# Mutations in a nanobody designed against RelE

The target was the bacterial addiction module toxin RelE.

Target sequence: MHRLLFTTQAKKDYEALHGKLKAQVDKGLERICKNPHVGKPLGGELKGSRSERVSSFRIIYRIYEKTVEVLVLVIEHRKSVYGGH

Starting nanobody: QVQLQESGGGTVQPGGSLKLSCSAAPEISFSIRSVGWFRQAPGQEREFVAGISGYGGSTYYADSVKGRFTISRDNAMNAVYLQMNSVKAEDTAVYYCAAGDLFTDPTKEDSFSYWGQGTQVTVSS

Here is the predicted structure of the unmutated complex.
């Protein structure tokens, strides 16, 4: 099991979640802790990070294998291709 | 409906030991949540006993139980335990398991979202 670490932004994102979406994000975080490689690798400005999809949101995180840790960077609404830039 | 359920309560002699267990409905995972044990004696307010923070995994104990009680979590079994050693008469109470979210302060009763029904522990000669 990897230990979760949160950036200040990720903690703020998490605390804004409520109801069913929060429950779904909690399950996504659990999946990442059990197997951090479940998320897809990201490129571009987010190279070195991974994305785990949760409903209309995504969890962006980095893996630190040496310390057995996962750093959650943000939890954000997935953008459409048109709106993604 | 019933989201958390305590078990293992009963009668124990002073100086004896007892282990309480807490199980959860499948949608509630203890692995990333703050969890806690609270207790309420007749005529008293419910008080903090022991907790594990979801973020960081630190353990906390009320002064009255420190060194005698141990809280633990088994992620494979999705269970939380309270090992009660060297029990005293003043440990007689209904014990409640609680769970919050990742950042819930495990020492604060008001911060928890999920509670069990309670299990009675009676310490008597």
């Amino acid at each position: 099991m990897h230990r979760l670490l949160f950036t200040t932004q990720a903690k703020k994102d998490y605390e804004a979640l409520h109801g069913k979406l929060k429950a779904q994000v909690d399950k996504g975080l659990e999946r990442i802790c059990k197997n951090p490689h479940v998320g897809k690798p990201l490129g571009g400005e987010l190279k070195g990070s991974r994305s785990e999809r949760v409903s209309s949101f995504r969890i962006i995180y980095r893996i630190y294998e040496k310390t057995v840790e996962v750093l959650v960077l943000v939890i954000e609404h997935r953008k459409s291709v048109y709106g993604g830039h | 409906q019933v989201q958390l359920q305590e078990s293992g309560g009963g009668t124990v002699q002073p100086g004896g030991s007892l282990k309480l267990s807490c199980s959860a409905a499948p949608e509630i995972s203890f692995s990333i949540r703050s969890v806690g044990w609270f207790r309420q004696a007749p005529g008293q307010e419910r008080e903090f006993v022991a907790g594990i923070s979801g973020y960081g995994g630190s353990t906390y104990y009320a002064d009255s139980v420190k060194g005698r009680f141990t809280i633990s979590r088994d992620n494979a079994m999705n269970a939380v335990y309270l090992q009660m050693n060297s029990v005293k008469a003043e440990d007689t109470a209904v014990y409640y398991c609680a769970a919050g979210d990742l950042f819930t302060d495990p020492t604060k009763e008001d911060s928890f979202s999920y509670w069990g029904q309670g299990t009675q522990v009676t310490v008597s000669s």

All structures and effects on binding described here were computational predictions, not measurements.

## Trial 1: G57D and F112A

Neither G57 in the nanobody's CDR2 nor F112 in its CDR3 touched RelE consistently. Predicted affinity fell with these mutations, so the starting sequence remained the working design. The variant could not be placed reliably on the target, and the contacts did not explain the loss.

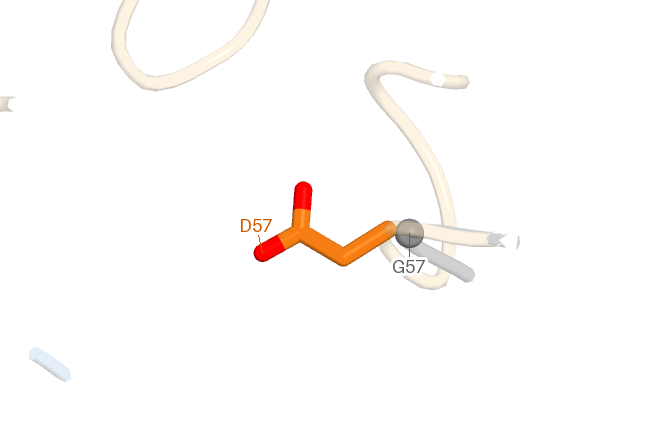
G57D, with the old residue gray and the new one orange; target residues, blue in other close-ups, are too distant to appear. Only one of the repeated predictions is pictured each time, with dashes for its possible hydrogen bonds; some don't hold up in repeat predictions, and the text doesn't count them.

## Trial 2: S29T and I32P

In CDR1, S29 hydrogen-bonded to RelE E30, and I32 rested against RelE D26. The calculation strongly disfavored the pair, which was dropped. No dependable binding mode emerged. Proline restricts the backbone and may have distorted the loop, although threonine could also have contributed.

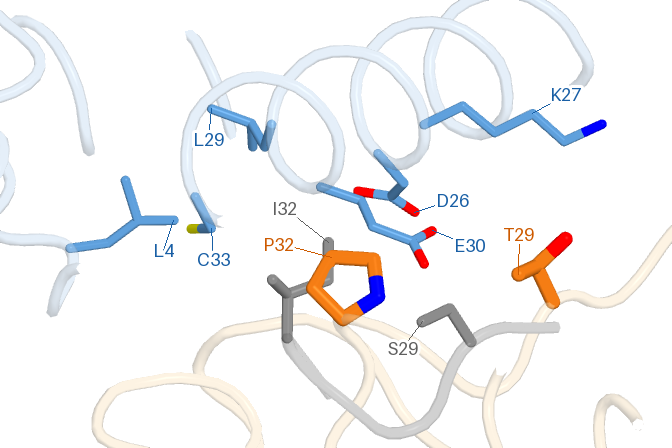
S29T and I32P near RelE D26, L29 and E30.

## Trial 3: S31L and Y55G

S31 in CDR1 hydrogen-bonded to RelE E30. Y55 in CDR2 lay against RelE L5 and F6 and hydrogen-bonded to the latter's backbone. The mutations were predicted to strengthen binding, and both entered the working design.

L31 packed against RelE M1, E30 and K34, while G55 made a backbone-to-backbone hydrogen bond with L4 in a target strand. Nanobody I32 gained contacts with RelE L4, L29 and E30. The salt bridge from R33 to RelE D26 was lost, as was the backbone hydrogen bond from L102 to RelE Y14. Leucine probably suited the nonpolar stems of the charged helix residues, and removing the tyrosine ring may have let CDR2 approach the strand.

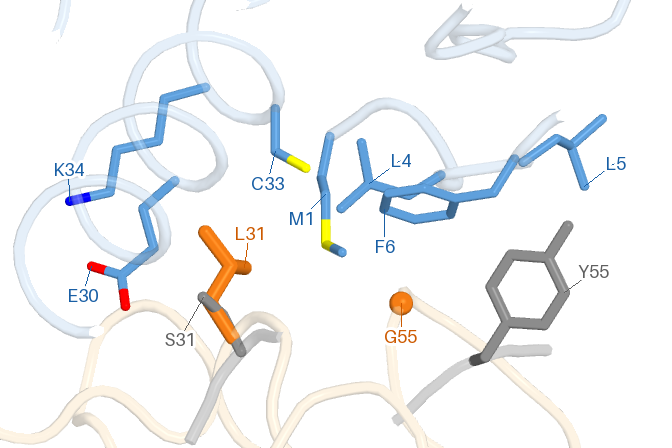
S31L and Y55G beside RelE M1, L4, F6, E30 and K34.

## Trial 4: L31N and F103N

L31 touched RelE M1, E30 and K34, while F103 in CDR3 sat against RelE F6, K11 and Y14. The two asparagines brought a large predicted loss and were not kept. The modelled complex was uncertain, but short polar amides were plausibly poor substitutes for hydrophobic packing at either site.

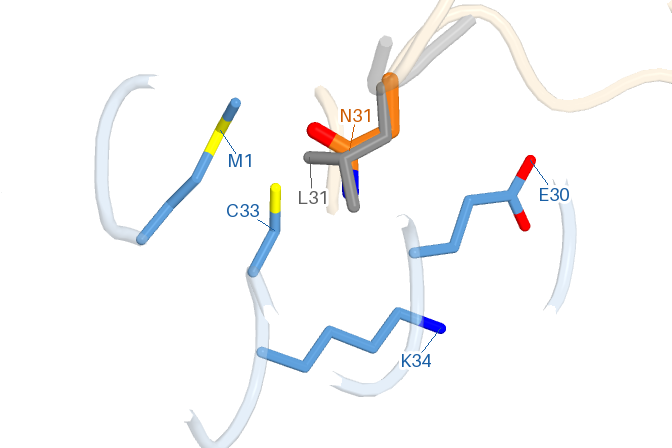
L31N overlaid on the earlier pose, near RelE M1, E30, C33 and K34.

## Trial 5: E27Y and S29N

In CDR1, E27 only grazed RelE K27, and S29 now had little contact with RelE E30. Predicted affinity dropped, and the working design stayed as it was. Y27 found no consistent partner, while N29 leaned on RelE E30. These contacts gave no clear reason for the decline.

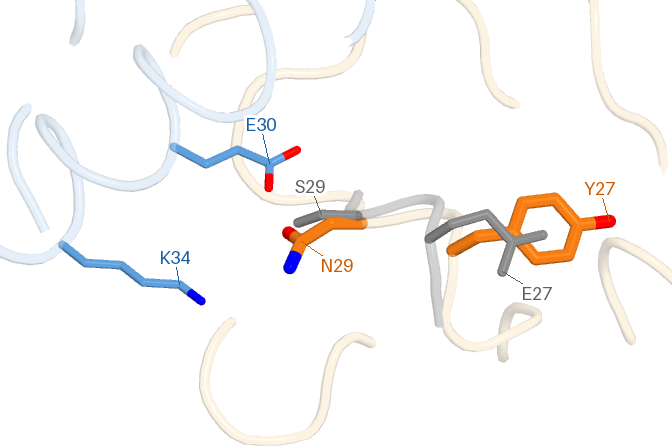
E27Y and S29N with RelE E30 and K34.

## Trial 6: G55N and G56Y

G55 held the backbone hydrogen bond to RelE L4, and G56 brushed RelE M1 and R3. Replacing both glycines was predicted to weaken binding greatly, so both stayed. The variant's position on RelE was unresolved. A side chain at 55 may have obstructed the approach to the strand, though its effect was not separated from the tyrosine's.

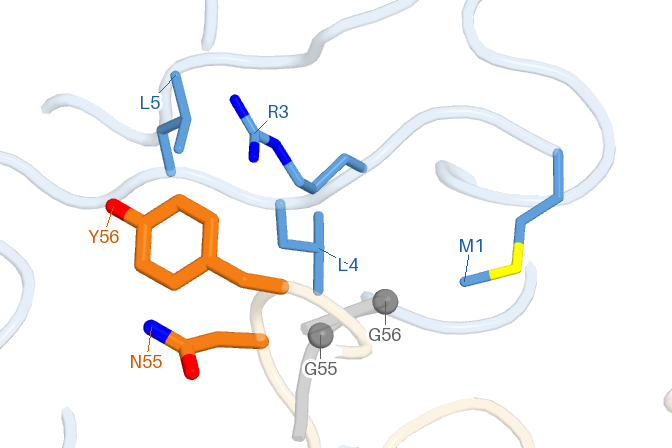
G55N and G56Y overlaid on the earlier pose, beside RelE M1, R3, L4 and L5.

## Trial 7: S29N and I32L

S29 lightly touched RelE E30, while I32 nestled among RelE L4, D26, L29 and E30. The result was a predicted loss, and the pair was set aside. N29 again met RelE E30. L32 kept the helix contacts but reached RelE C33 instead of L4. Isoleucine's branching may have fitted better between helix and strand, but S29N had now appeared in two disfavored pairs.

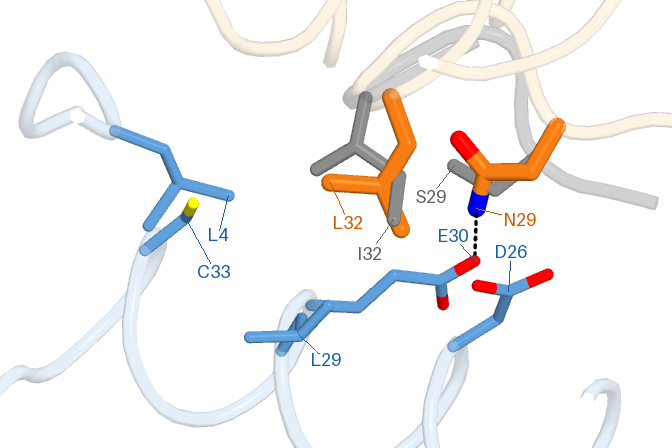
S29N and I32L among RelE L4, D26, L29, E30 and C33.

## Trial 8: G55K and F103L

G55 bonded to the backbone of RelE L4, and F103 contacted RelE F6, K11 and Y14. Predicted affinity fell steeply, and neither mutation was adopted. There was no trustworthy pose to inspect. Leucine preserved hydrophobic character, so the long, charged lysine beside the strand seemed the likelier cause.

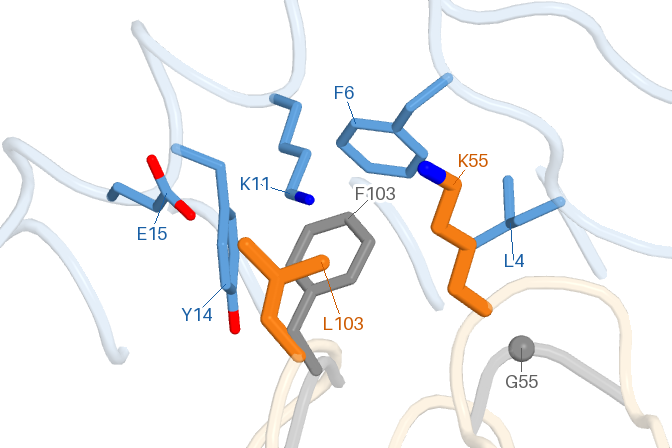
G55K and F103L near RelE L4, F6, K11 and Y14.

## Trial 9: G56W and L102F

G56 made only glancing contact with RelE M1 and R3, while L102 in CDR3 lay on RelE F6 and Y14. The calculation favored this variant, which became the working design.

W56 packed against RelE M1. F102 covered RelE L4, F6 and Y14 and restored the backbone hydrogen bond to that tyrosine. Nanobody R33 regained its salt bridge with RelE D26, and D101 gained packing against RelE Y14, while I32 and G55 lost their respective packing and hydrogen bond with RelE L4. Either aromatic side chain could have helped by burying more nonpolar surface.

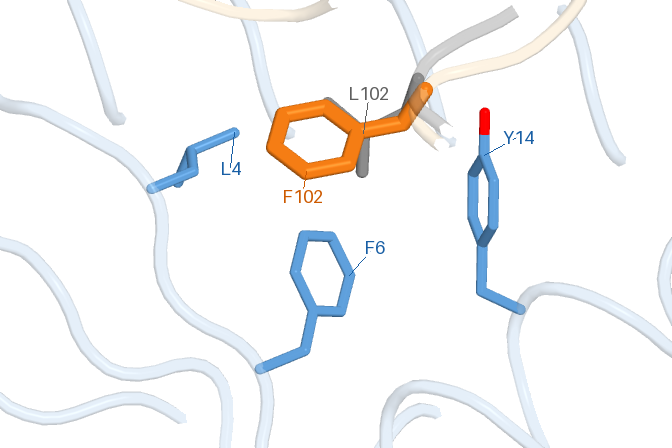
L102F beside RelE L4, F6 and Y14.

## Trial 10: S29T and I32T

S29 was again hydrogen-bonded to RelE E30, and I32 touched RelE D26, L29 and E30. A large predicted loss ruled out the two threonines. No reliable complex was obtained. Threonine is branched like isoleucine but smaller and more polar, so it may have filled the site poorly. The added methyl group at 29 could also have interfered.

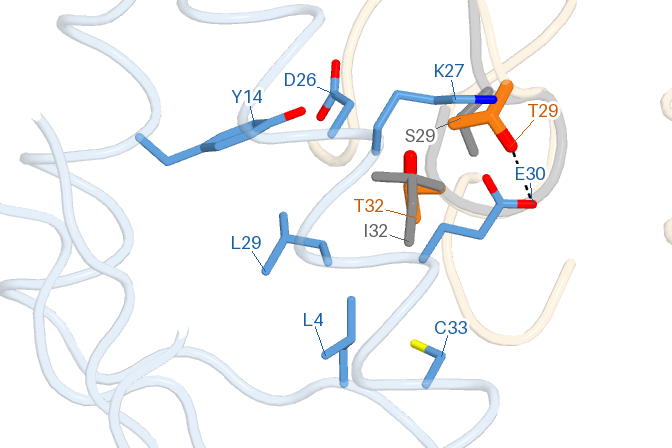
S29T and I32T near RelE L4, D26, L29 and E30.

## Trial 11: E27W and D101W

E27 skimmed RelE A23 and K27. D101 in CDR3 lay against RelE Y14 and K22, forming a salt bridge with the lysine. The tryptophans were heavily disfavored by the calculation and were discarded. Their contacts could not be assigned with confidence. Exchanging a charge partner of RelE K22 for a bulky neutral ring was a likely cost.

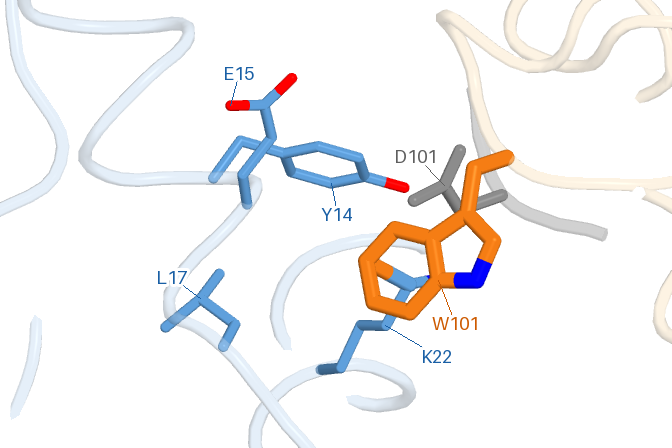
D101W with RelE Y14, E15, L17 and K22.

## Trial 12: F102V and F103L

F102 contacted RelE L4, F6 and Y14, with a backbone hydrogen bond to the last, and F103 contacted RelE F6, K11 and Y14. Predicted affinity rose, and both mutations were carried forward.

V102 retained only the packing against RelE F6 and Y14, while L103 kept all its predecessor's partners. Nanobody I32 and W56 both reached RelE C33, and G55 recovered its backbone bond with RelE L4. Nanobody R33 lost its salt bridge to RelE D26, and N75 its contact with RelE M1. Smaller hydrophobic residues in CDR3 may have let the other loops settle closer. Leucine's acceptance here also pointed toward G55K as the problem in trial 8.

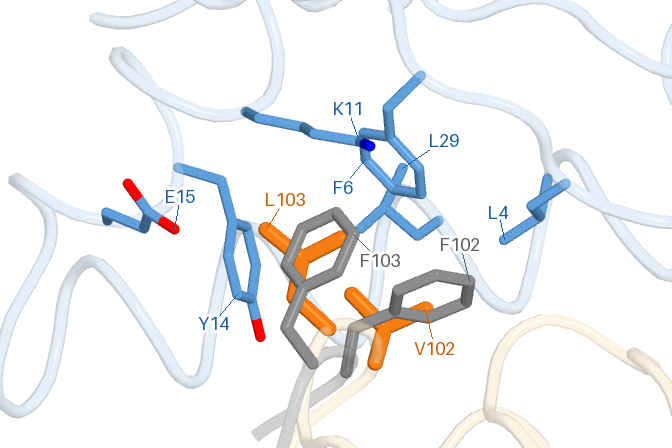
F102V and F103L beside RelE L4, F6, K11 and Y14.

## Trial 13: I32N and D101M

I32 sat against RelE D26, L29, E30 and C33, while D101 touched RelE Y14 and paired with RelE K22. Binding was predicted to weaken sharply, leaving the working design unchanged. The variant had no well-defined placement. Asparagine put a polar group in a packing site and methionine removed a charge, either of which could have accounted for the loss.

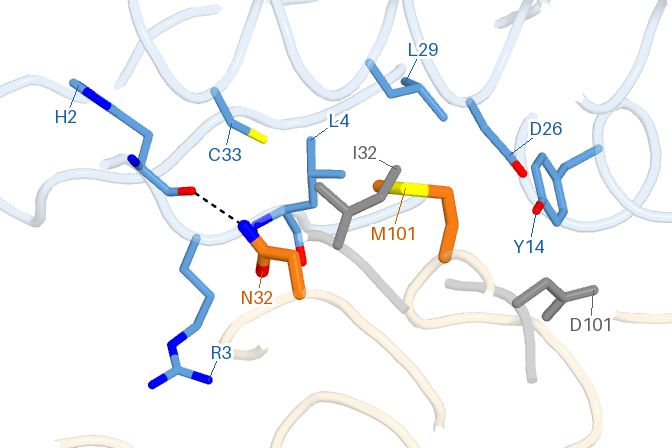
I32N and D101M with RelE L4, Y14, D26, L29 and C33.

## Trial 14: S29N and L31H

S29 hydrogen-bonded to RelE E30, and L31 lay across RelE M1, E30 and K34. Predicted affinity fell a long way, and the pair was not retained. Both new residues hydrogen-bonded to RelE E30. H31 also packed against it but no longer reached RelE M1 or K34, and I32 lost RelE C33. The extra hydrogen bond apparently did not make up for the lost packing.

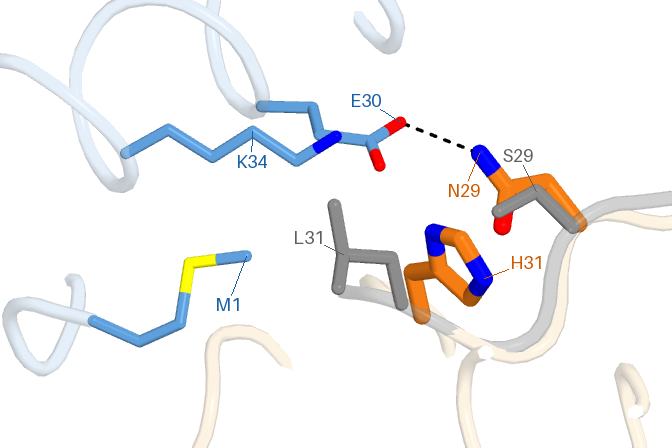
S29N and L31H near RelE M1, E30 and K34.

## Trial 15: S29G and L103R

S29 bonded to RelE E30, while L103 occupied the patch formed by RelE F6, K11 and Y14. The predicted loss was large, so the working design stood. The binding geometry was left uncertain. Glycine removed the serine hydroxyl, and arginine probably put an unwelcome positive charge on a largely nonpolar patch beside RelE K11.

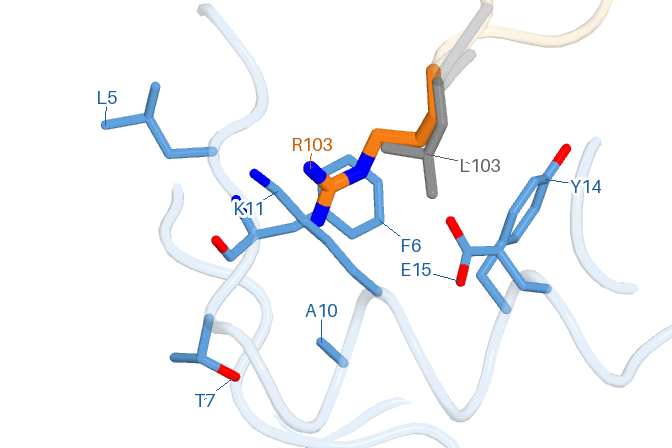
L103R overlaid on the earlier pose, near RelE F6, K11, Y14 and E15.

## Trial 16: S29K and W56D

S29 held its hydrogen bond to RelE E30, and W56 rested on RelE M1 and C33. The calculation strongly disfavored the mutations, and neither was kept. K29 touched RelE E30 without a hydrogen bond or salt bridge. D56 only brushed RelE R3, L4 and L5, although L31 gained RelE C33. Losing the tryptophan's broad surface, the serine's bond or both probably outweighed that addition.

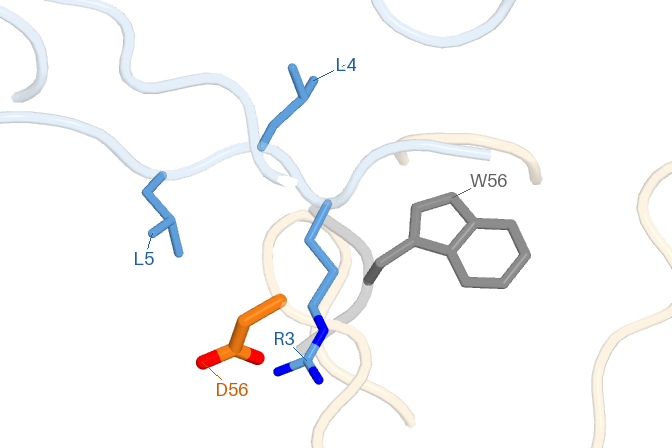
W56D near RelE R3, L4 and L5, with the earlier nanobody overlaid on the new pose.

## Final design: S31L, Y55G, G56W, L102V and F103L

The design from trial 12 was the best overall, with a confidently modelled interface and a large predicted gain in affinity over the start.

Final nanobody: QVQLQESGGGTVQPGGSLKLSCSAAPEISFLIRSVGWFRQAPGQEREFVAGISGGWGSTYYADSVKGRFTISRDNAMNAVYLQMNSVKAEDTAVYYCAAGDVLTDPTKEDSFSYWGQGTQVTVSS

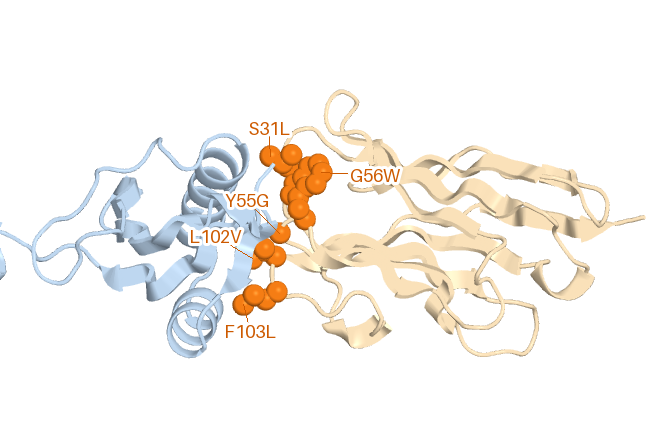
The final complex, with RelE pale blue, the nanobody pale orange and side chains that differ from the start as orange spheres.

Along the RelE helix spanning D26 to K34, the predictions favored hydrophobic packing from nanobody L31 and I32, with a small hydrogen-bonding serine at 29 facing RelE E30. In CDR2, they favored glycine at 55, whose backbone bonded to RelE L4, next to a tryptophan covering RelE M1 and C33. In CDR3, they favored aspartate at 101 opposite RelE K22 and compact hydrophobic residues at 102 and 103 on RelE F6 and Y14, where valine and leucine together did better than two phenylalanines.

Because mutations came in pairs, these individual preferences remained inferences. The predictions argued against polar or charged replacements at nanobody positions 31, 32, 56 and 103, against adding a side chain at 55, and against giving up S29 or the negative charge of D101.